The binder, a nanobody, covers a patch of helices and adjoining loops on its target, a histidine phosphatase family protein from Actinomycetes. This surface mixes prolines and other nonpolar residues with polar and charged side chains. All structures and binding effects described here are computed, not measured.

Target sequence: MVIRHAEKPEGKHDKPYGITADGEVDKESLTVTGWQRAGALAELFDPVQGQIRAGLRTPDRIYASTPDKATMGKEGSNSLRPVETVTPLAQKLGKPVDQSFGHGQEAALAKAVTAQHGTTLISWQHGRIPAIAEALGVVRPAVPRKWADNRFDEVWVFTREGNTWRFSQVPQLVLAGDVPAPIT

Starting binder sequence: EVQLLESGGGEVQPGGSLRLSCAASGFTFRTYPMSWYRQAPGKQREWVSTIQLAGLAFYAESVKGRFTISRDNAKNTLYLQMSSLRAEDTAVYYCAKNKKHYFSPDENDPDYWGQGTLVTVKP

Here is the predicted structure of the unmutated complex.
């Protein structure tokens, strides 16, 4: 399962600001809305009551893009938003967030994930999610070429079927303004 | 140069509390997992706790519920709040920087260590 990191500040000077888990202003962190989504994802992927939404599973492993622009060069990112998006869920599950891979390392990430069994959740930058999908190999139906810039509210689900992957989209529907429409 | 400087160790009675601090410099603190380890006399160094990016914390079973790891990224400082201390907690406590920007349960691999701070819990 792959998600985009939750809501970010729009532009360098725009409000609402990014905020750390400790309440300090930080442009590389989630907005308040983004933290509301991160908290809600803990219930979506690990519900206290009832069954998990159809098409989703509670993850056995969680990956988030690493914030290492200095090591990754110009393709890297300093963003904490990928890990912040999944931190409330990871805390609830008692699981670490694996950040072995970052922006530009999608092929290596896909290789590591596909060598494992069970369900994996990946929190990533939207511009590179299609690269993760490409690195899986044969995927049906066709994956959208882009993750739309204004969508934070979708789950891309890849299910292994022999030597190929089945692709589906499950809408999050956890915040007001979330839509049921798939990314196209 | 990476530097890690522990403080806050000392002597305490059983059931007492201490707060350890680790001042970090020479790297981008907020982008690395940070850990506490301890070494009792004549024993191997053992993992105590790790804090990941965004505050996600893990504990060894022997300290869970008694110790709290935290970080202040603005001050480049790692903390360990120790409560309900026992004689078995007597050790030199080390601050450790993870080699990579991630924590993996199977690949917890610190590359830099502090000099340590002694915690003594008297019988």
């Amino acid at each position: 399962m792959v998600i985009r990191h939750a809501e970010k500040p729009e532009g360098k000077h725009d409000k609402p600001y990014g905020i750390t888990a400790d309440g300090e202003v930080d442009k590389e962190s989630l907005t308040v809305t983004g933290w509301q989504r991160a908290g809600a994802l803990a219930e979506l992927f690990d519900p206290v009551q009832g069954q998990i939404r159809a098409g989703l599973r509670t993850p056995d492993r969680i990956y988030a893009s690493t914030p290492d622009k200095a090591t990754m060069g110009k393709e890297g990112s300093n963003s904490l938003r990928p890990v912040e998006t999944v931190t409330p869920l990871a805390q609830k599950l008692g699981k670490p967030v694996d950040q072995s891979f970052g922006h530009g390392q999608e092929a290596a990430l896909a290789k590591a994930v596909t060598a494992q069994h069970g369900t994996t959740l990946i929190s990533w930058q939207h511009g590179r999610i299609p690269a993760i999908a490409e690195a899986l190999g044969v995927v049906r139906p066709a994956v959208p070429r882009k993750w739309a810039d204004n969508r934070f509210d979708e789950v891309w689900v890849f299910t292994r079927e022999g030597n190929t992957w089945r692709f589906s989209q499950v809408p999050q529907l956890v915040l007001a303004g979330d839509v049921p429409a798939p990314i196209t | 140069e990476v530097q890690l400087l522990e403080s806050g160790g000392g002597e305490v009675q059983p059931g007492g509390s201490l707060r350890l601090s680790c001042a970090a410099s020479g790297f981008t603190f907020r982008t690395y997992p940070m850990s506490w380890y301890r070494q009792a006399p004549g024993k191997q160094r053992e993992w105590v706790s790790t804090i990941q990016l965004a505050g996600l914390a893990f504990y060894a079973e022997s300290v869970k519920g008694r110790f709290t790891i935290s970080r202040d990224n603005a001050k480049n400082t790692l903390y360990l709040q120790m409560s309900s201390l026992r004689a078995e907690d007597t050790a030199v406590y080390y601050c450790a920087k993870n080699k990579k920007h991630y924590f993996s349960p199977d690949e917890n691999d610190p590359d830099y260590w502090g000099q340590g701070t002694l915690v003594t819990v008297k019988p």

Initially, the binder's CDR2 loop lies across the target helix bearing Glu84 to Gln91 and the loop around Pro96. CDR1 meets target Pro67, while CDR3 reaches target Asp68 and Asp98 to Ser100.

## Mutant 1

Binder Ala54→Lys, Tyr102→Phe and Phe103→Tyr are made together. Ala54 rests against target Glu84 and Thr87, Tyr102 covers Asp98 to Ser100, and Phe103 grazes Pro96 and Val97. Engineered into the starting design, the edits greatly loosen predicted binding. No reliable pose emerges. Lysine may be too long to fit against the helix, but its effect is not isolated.

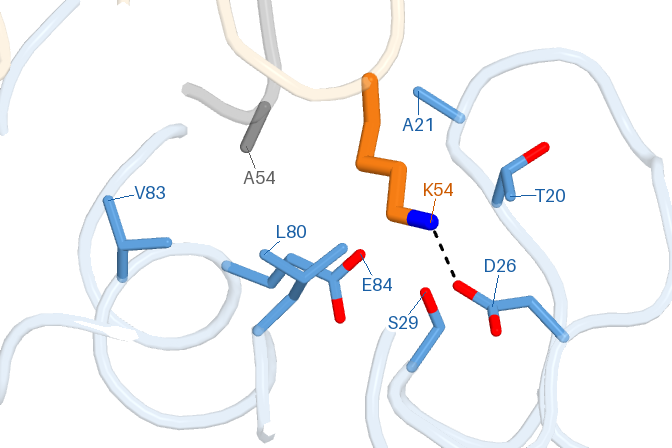
Ala54→Lys near target Val83 and Glu84, with the old side chain gray, the new one orange and target residues blue. Here and below, any dashes link polar atoms that lie close in one sampled model; some don't hold up in repeat predictions, and the text doesn't count them.

## Mutant 2

Leu56→Tyr replaces a CDR2 residue contacting target Ala90, Gln91 and Pro96. The variant is predicted to bind worse. Its placement is uncertain, perhaps because the larger ring fits poorly between helix and loop.

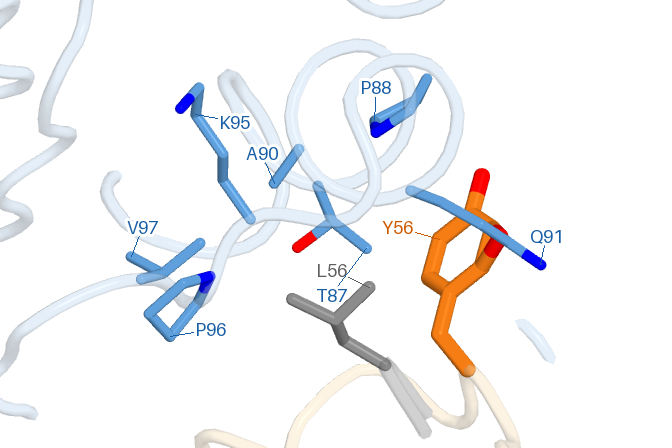
Leu56→Tyr beside target Ala90, Gln91 and Pro96.

## Mutant 3

Pro33→Phe alters a CDR1 residue with no lasting target contact. The computed call is better binding, and this becomes the working design. Phe33 only brushes target Val97 and Gln99, while binder His101 gains contact with Gln99 and binder Tyr102 leaves Ser100. The ring may fill space at the interface and help seat CDR3.

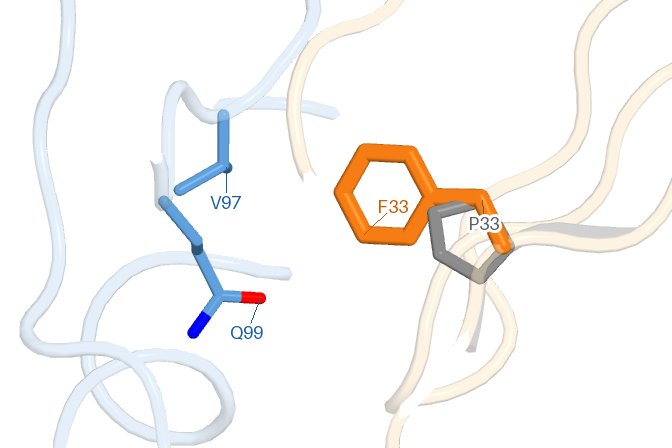
Pro33→Phe with target Val97 and Gln99.

## Mutant 4

Binder Tyr32→Trp, Gln52→Asn and Ala57→Gly are combined. Only Gln52 consistently meets the target, lying against Pro96 and hydrogen-bonding to the Val97 backbone. Predicted binding deteriorates sharply, and the complex has no well-defined arrangement. The shorter asparagine may miss that backbone, although either other edit could disturb the binder's loops.

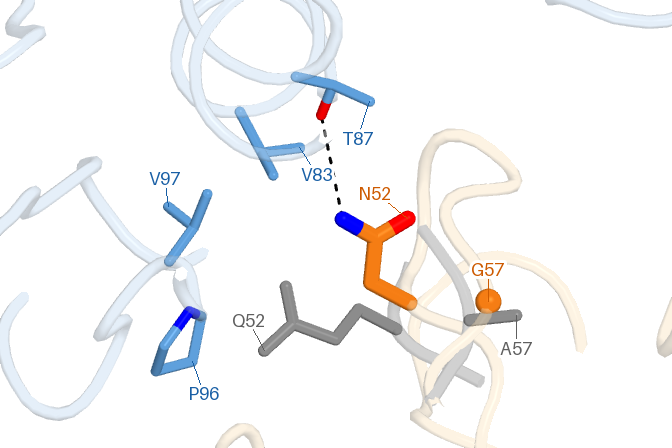
Gln52→Asn and Ala57→Gly near target Pro96 and Val97.

## Mutant 5

Leu53→Tyr changes a CDR2 residue nestled against target Pro67, Leu80 and Gln99. With tyrosine in place, modelled engagement is worse than in the working design. Tyr53 adds contact with target Val83 and a hydrogen bond to Gln99, but binder Arg30 loses target Asn78 and Leu80, and binder Thr31 loses Pro67. The ring appears to gain its contacts at CDR1's expense.

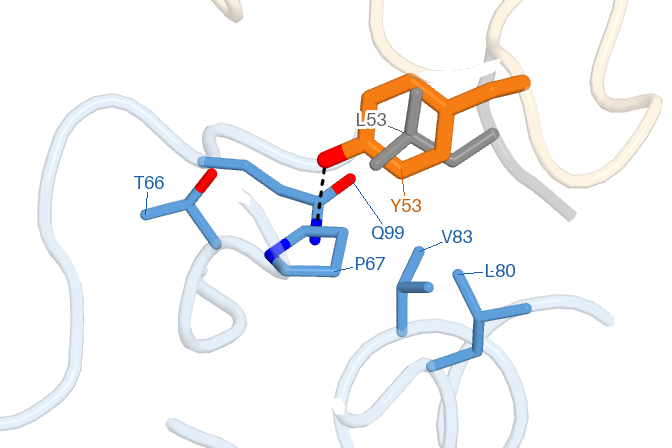
Leu53→Tyr among target Pro67, Leu80, Val83 and Gln99.

## Mutant 6

Ala54→Val enlarges a CDR2 residue facing target Val83, Glu84 and Thr87. In the working design, the edit roughly preserves predicted binding and is not kept. Valine retains the first two contacts but not Thr87, and binder Arg30 loses target Leu80. A small branched side chain seems to be tolerated.

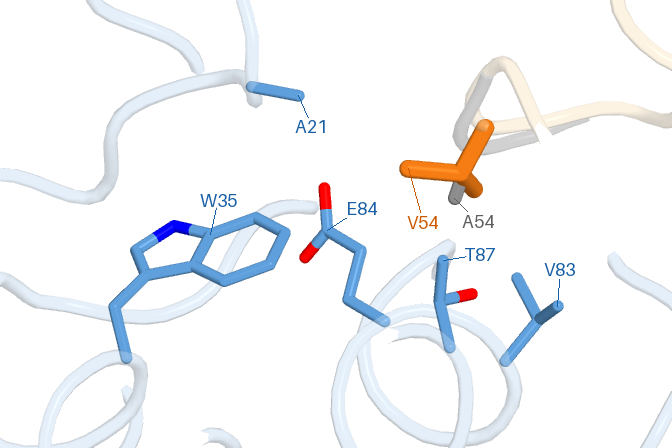
Ala54→Val beside target Val83, Glu84 and Thr87.

## Mutant 7

Leu53→His replaces the binder leucine touching target Pro67, Leu80 and Gln99. This variant is expected to bind far worse. No dependable pose is found, but a polar ring plausibly suits the nonpolar proline and leucine poorly.

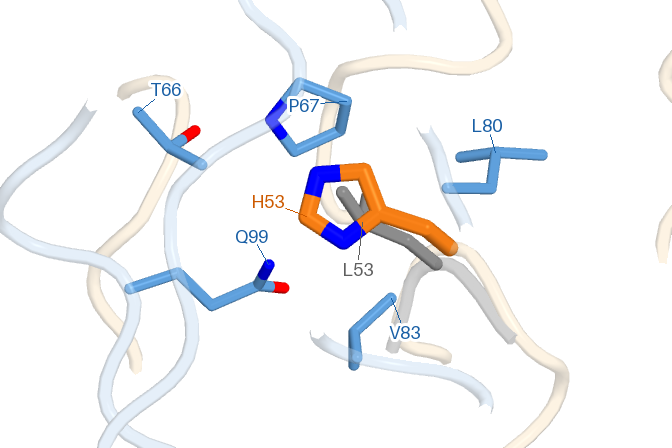
Leu53→His with target Pro67, Leu80 and Gln99.

## Mutant 8

Phe58→Asn changes the CDR2 residue lying on target Lys95 and Pro96. The computed call is much worse binding, with no settled pose. A small amide probably cannot replace the broad face that phenylalanine offers to proline and to the hydrocarbon stem of lysine.

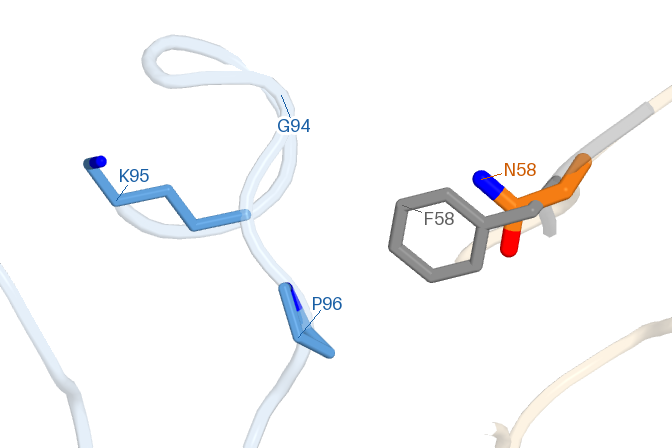
Phe58→Asn beside target Lys95 and Pro96.

## Mutant 9

Leu56→Tyr recurs, now in the binder carrying Phe33, where Leu56 touches target Ala90 and Gln91. Binding probably deteriorates, and by a large computed margin. The pose is again uncertain, consistent with limited room for a rigid ring in either background.

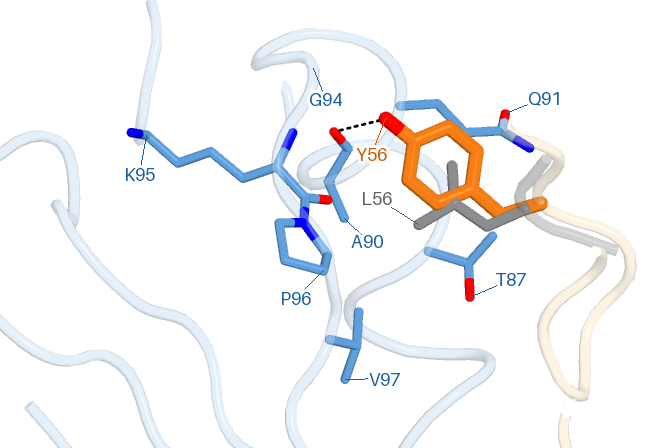
Leu56→Tyr near target Ala90, Gln91 and Gly94.

## Mutant 10

His101→Asn edits a CDR3 residue that rests on target Gln99 and shares a backbone-to-backbone hydrogen bond with it. With asparagine in place, the target is predicted to be engaged better, and the edit joins the working design. Asn101 keeps both interactions and adds a hydrogen bond to target Thr66, which may explain the gain.

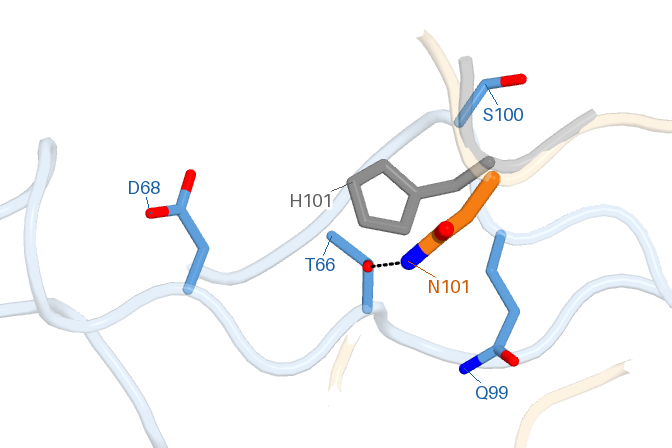
His101→Asn with target Thr66, Asp68 and Gln99.

## Mutant 11

Binder Thr31→Tyr, Phe33→Tyr and Pro105→Arg come together. Thr31 touches target Pro67, Phe33 now rests on target Gln99, and Pro105 has no regular partner. The edits leave predicted binding about the same and are not kept.

Tyr31 hydrogen-bonds to target Asn78, and Tyr33 to Gln99 and the Val97 backbone, while Arg105 makes no lasting contact. However, binder Arg30 loses target Asn78 and Leu80, and binder Ala54 loses Val83, so gains and losses may cancel.

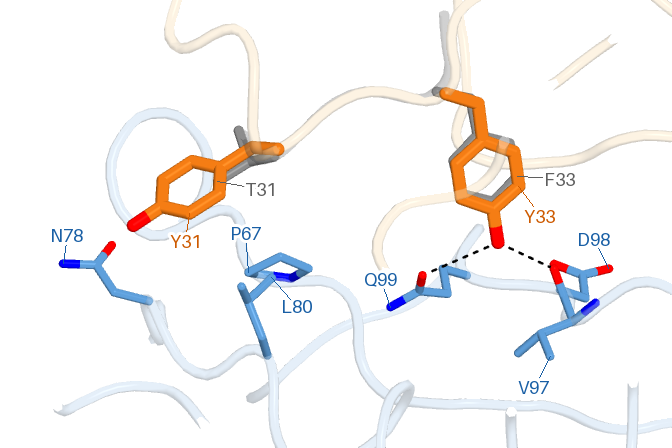
Thr31→Tyr and Phe33→Tyr with target Pro67, Asn78, Val97 and Gln99.

## Mutant 12

Ala54→Val is repeated in the binder carrying Asn101, where alanine still meets target Val83, Glu84 and Thr87. The variant is predicted to bind about as well and is not adopted. As before, valine gives up Thr87 and binder Arg30 loses target Leu80, suggesting that the added bulk brings little by itself.

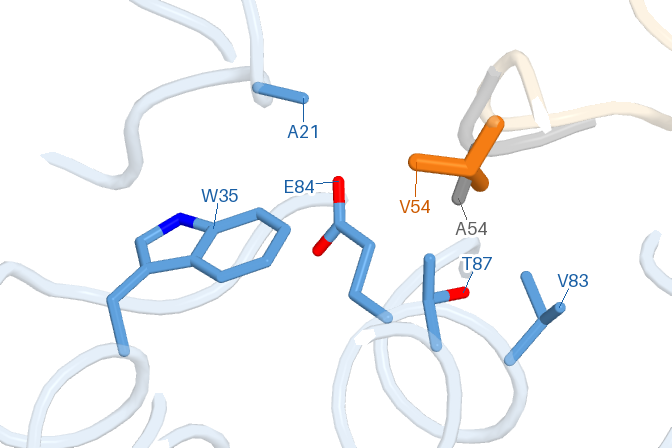
Ala54→Val near target Trp35, Val83 and Glu84.

## Mutant 13

Binder Ala54→Val is combined with the reversion Asn101→His and with Pro110→Met in CDR3. Ala54 contacts target Val83, Glu84 and Thr87, Asn101 bonds to target Thr66 and Gln99, and Pro110 has no persistent contact. The computed call is better binding, and all three edits enter the working design.

His101 trades Thr66 for packing and a hydrogen bond with target Asp68. Binder Thr31 also reaches Asp68, and binder Leu56 and Phe103 settle onto target Pro96. Binder Arg30 loses Leu80 and a salt bridge to target Asp26, and Phe33 eases away from Gln99.

The contacts do not readily explain the gain: valine alone is neutral, histidine earlier trails asparagine, and Met110 does not consistently touch the target. The combination may reshape CDR3, but no single edit can be credited.

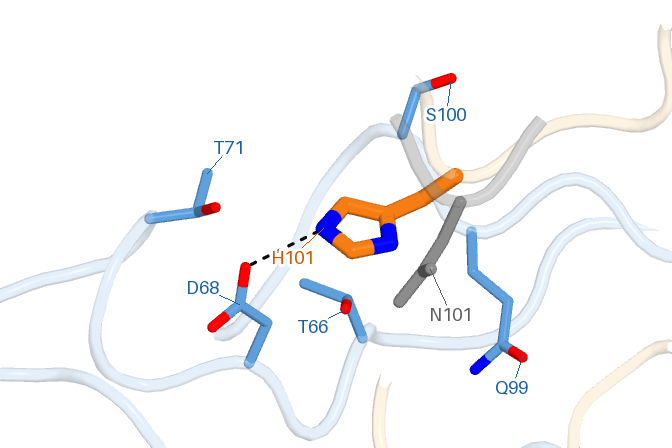
Asn101→His with target Thr66, Asp68 and Gln99.

## Mutant 14

Phe33→Leu replaces the binder ring that skims target Val97 and Gln99. Predicted binding deteriorates greatly. Leu33 makes no sustained target contact. So large an effect from so light a contact suggests that the ring also supports neighbouring binder loops.

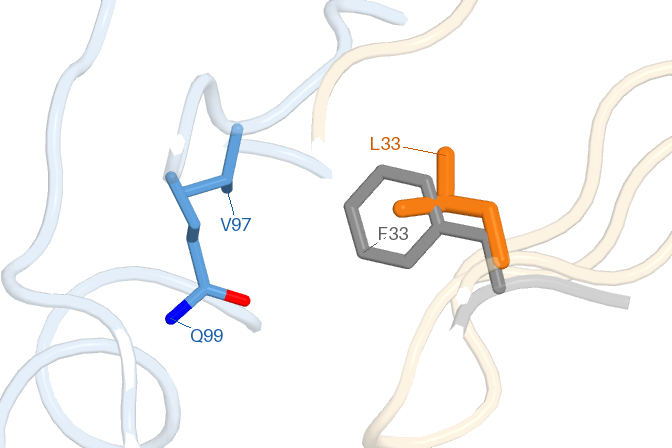
Phe33→Leu near target Val97 and Gln99.

## Mutant 15

Binder Val54→Trp, Gly55→Thr and Phe103→Ser are made together. Val54 sits on target Val83 and Glu84, Gly55 grazes Gln91, and Phe103 lies against Pro96. With these edits, modelled engagement is far worse than in the working design, and no clear pose results. Crowding at the helix or lost cover over Pro96 could each be responsible.

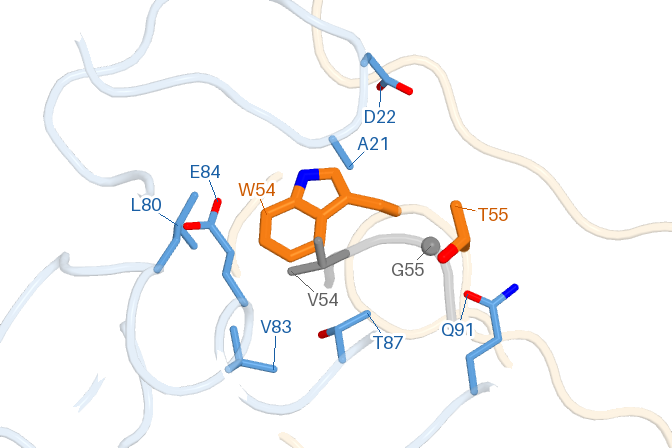
Val54→Trp and Gly55→Thr near target Val83, Glu84 and Gln91.

## Mutant 16

His101→Tyr changes the binder residue that contacts and hydrogen-bonds to both target Asp68 and Gln99. Introduced into the working design, it greatly loosens predicted binding. Tyr101 keeps these interactions and also touches target Thr66, so the contacts do not explain the loss. Accommodating the longer ring may strain CDR3.

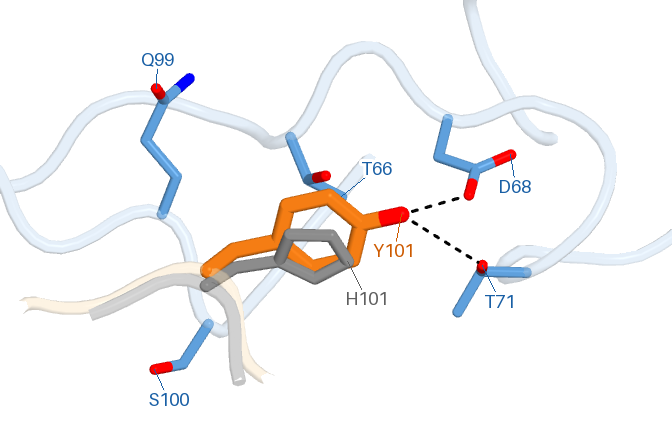
His101→Tyr among target Thr66, Asp68 and Gln99.

## Mutant 17

Thr31→Lys alters the CDR1 residue resting on target Pro67 and Asp68. The variant is predicted to bind worse. Lys31 leaves both and hydrogen-bonds to target Asn78, while binder Arg30 loses its bond to the Asn78 backbone. The new bond apparently does not repay these losses.

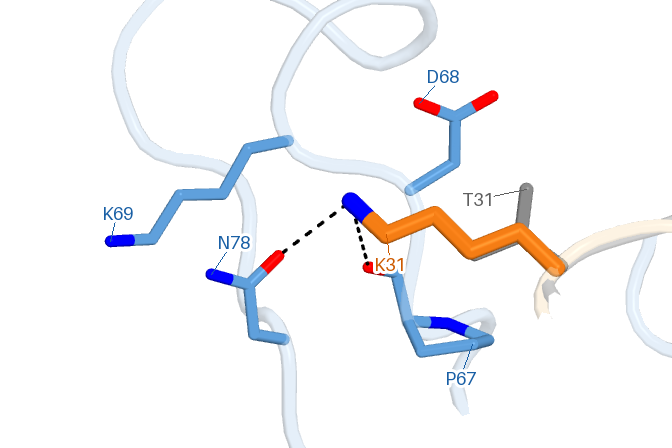
Thr31→Lys with target Pro67, Asp68 and Asn78.

## The resulting design

The best design is mutant 13, predicted to bind far better than the start, with a confidently modelled interface. Its net edits are Pro33→Phe, Ala54→Val and Pro110→Met.

Final binder sequence: EVQLLESGGGEVQPGGSLRLSCAASGFTFRTYFMSWYRQAPGKQREWVSTIQLVGLAFYAESVKGRFTISRDNAKNTLYLQMSSLRAEDTAVYYCAKNKKHYFSPDENDMDYWGQGTLVTVKP

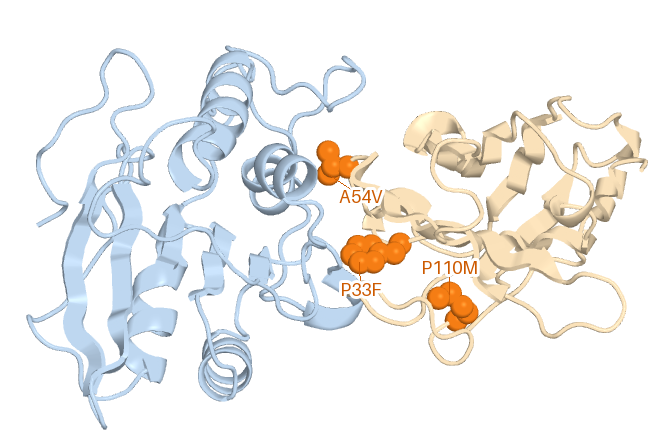
The final complex, with the target pale blue, the binder pale orange and side chains that differ from the start as orange spheres.

The predictions favor a closely fitted, largely nonpolar CDR2. Binder Leu53 sits on target Pro67, alanine or valine at 54 faces the helix, and Leu56 and Phe58 gather around target Pro96. Binder Gln52, which bonds to the target Val97 backbone, and Phe103 also cover that proline, though neither is edited alone.

In the other binder loops, they favor an aromatic ring at 33 and a modestly sized polar residue at 101: asparagine reaching target Thr66 or, in the final combination, histidine reaching Asp68. Binder Thr31 on target Pro67 and Arg30 bonded to the Asn78 backbone hold CDR1 against the surface. Met110 belongs to the favored combination, but its role is unresolved.

The predictions disfavor binder tyrosine at 53, 56 or 101, histidine at 53, asparagine at 58, leucine at 33 and lysine at 31. Large residues at 54 are also suspect, although they appear only alongside other edits. Extra hydrogen bonds bring no predicted benefit where neighbouring contacts are lost in exchange.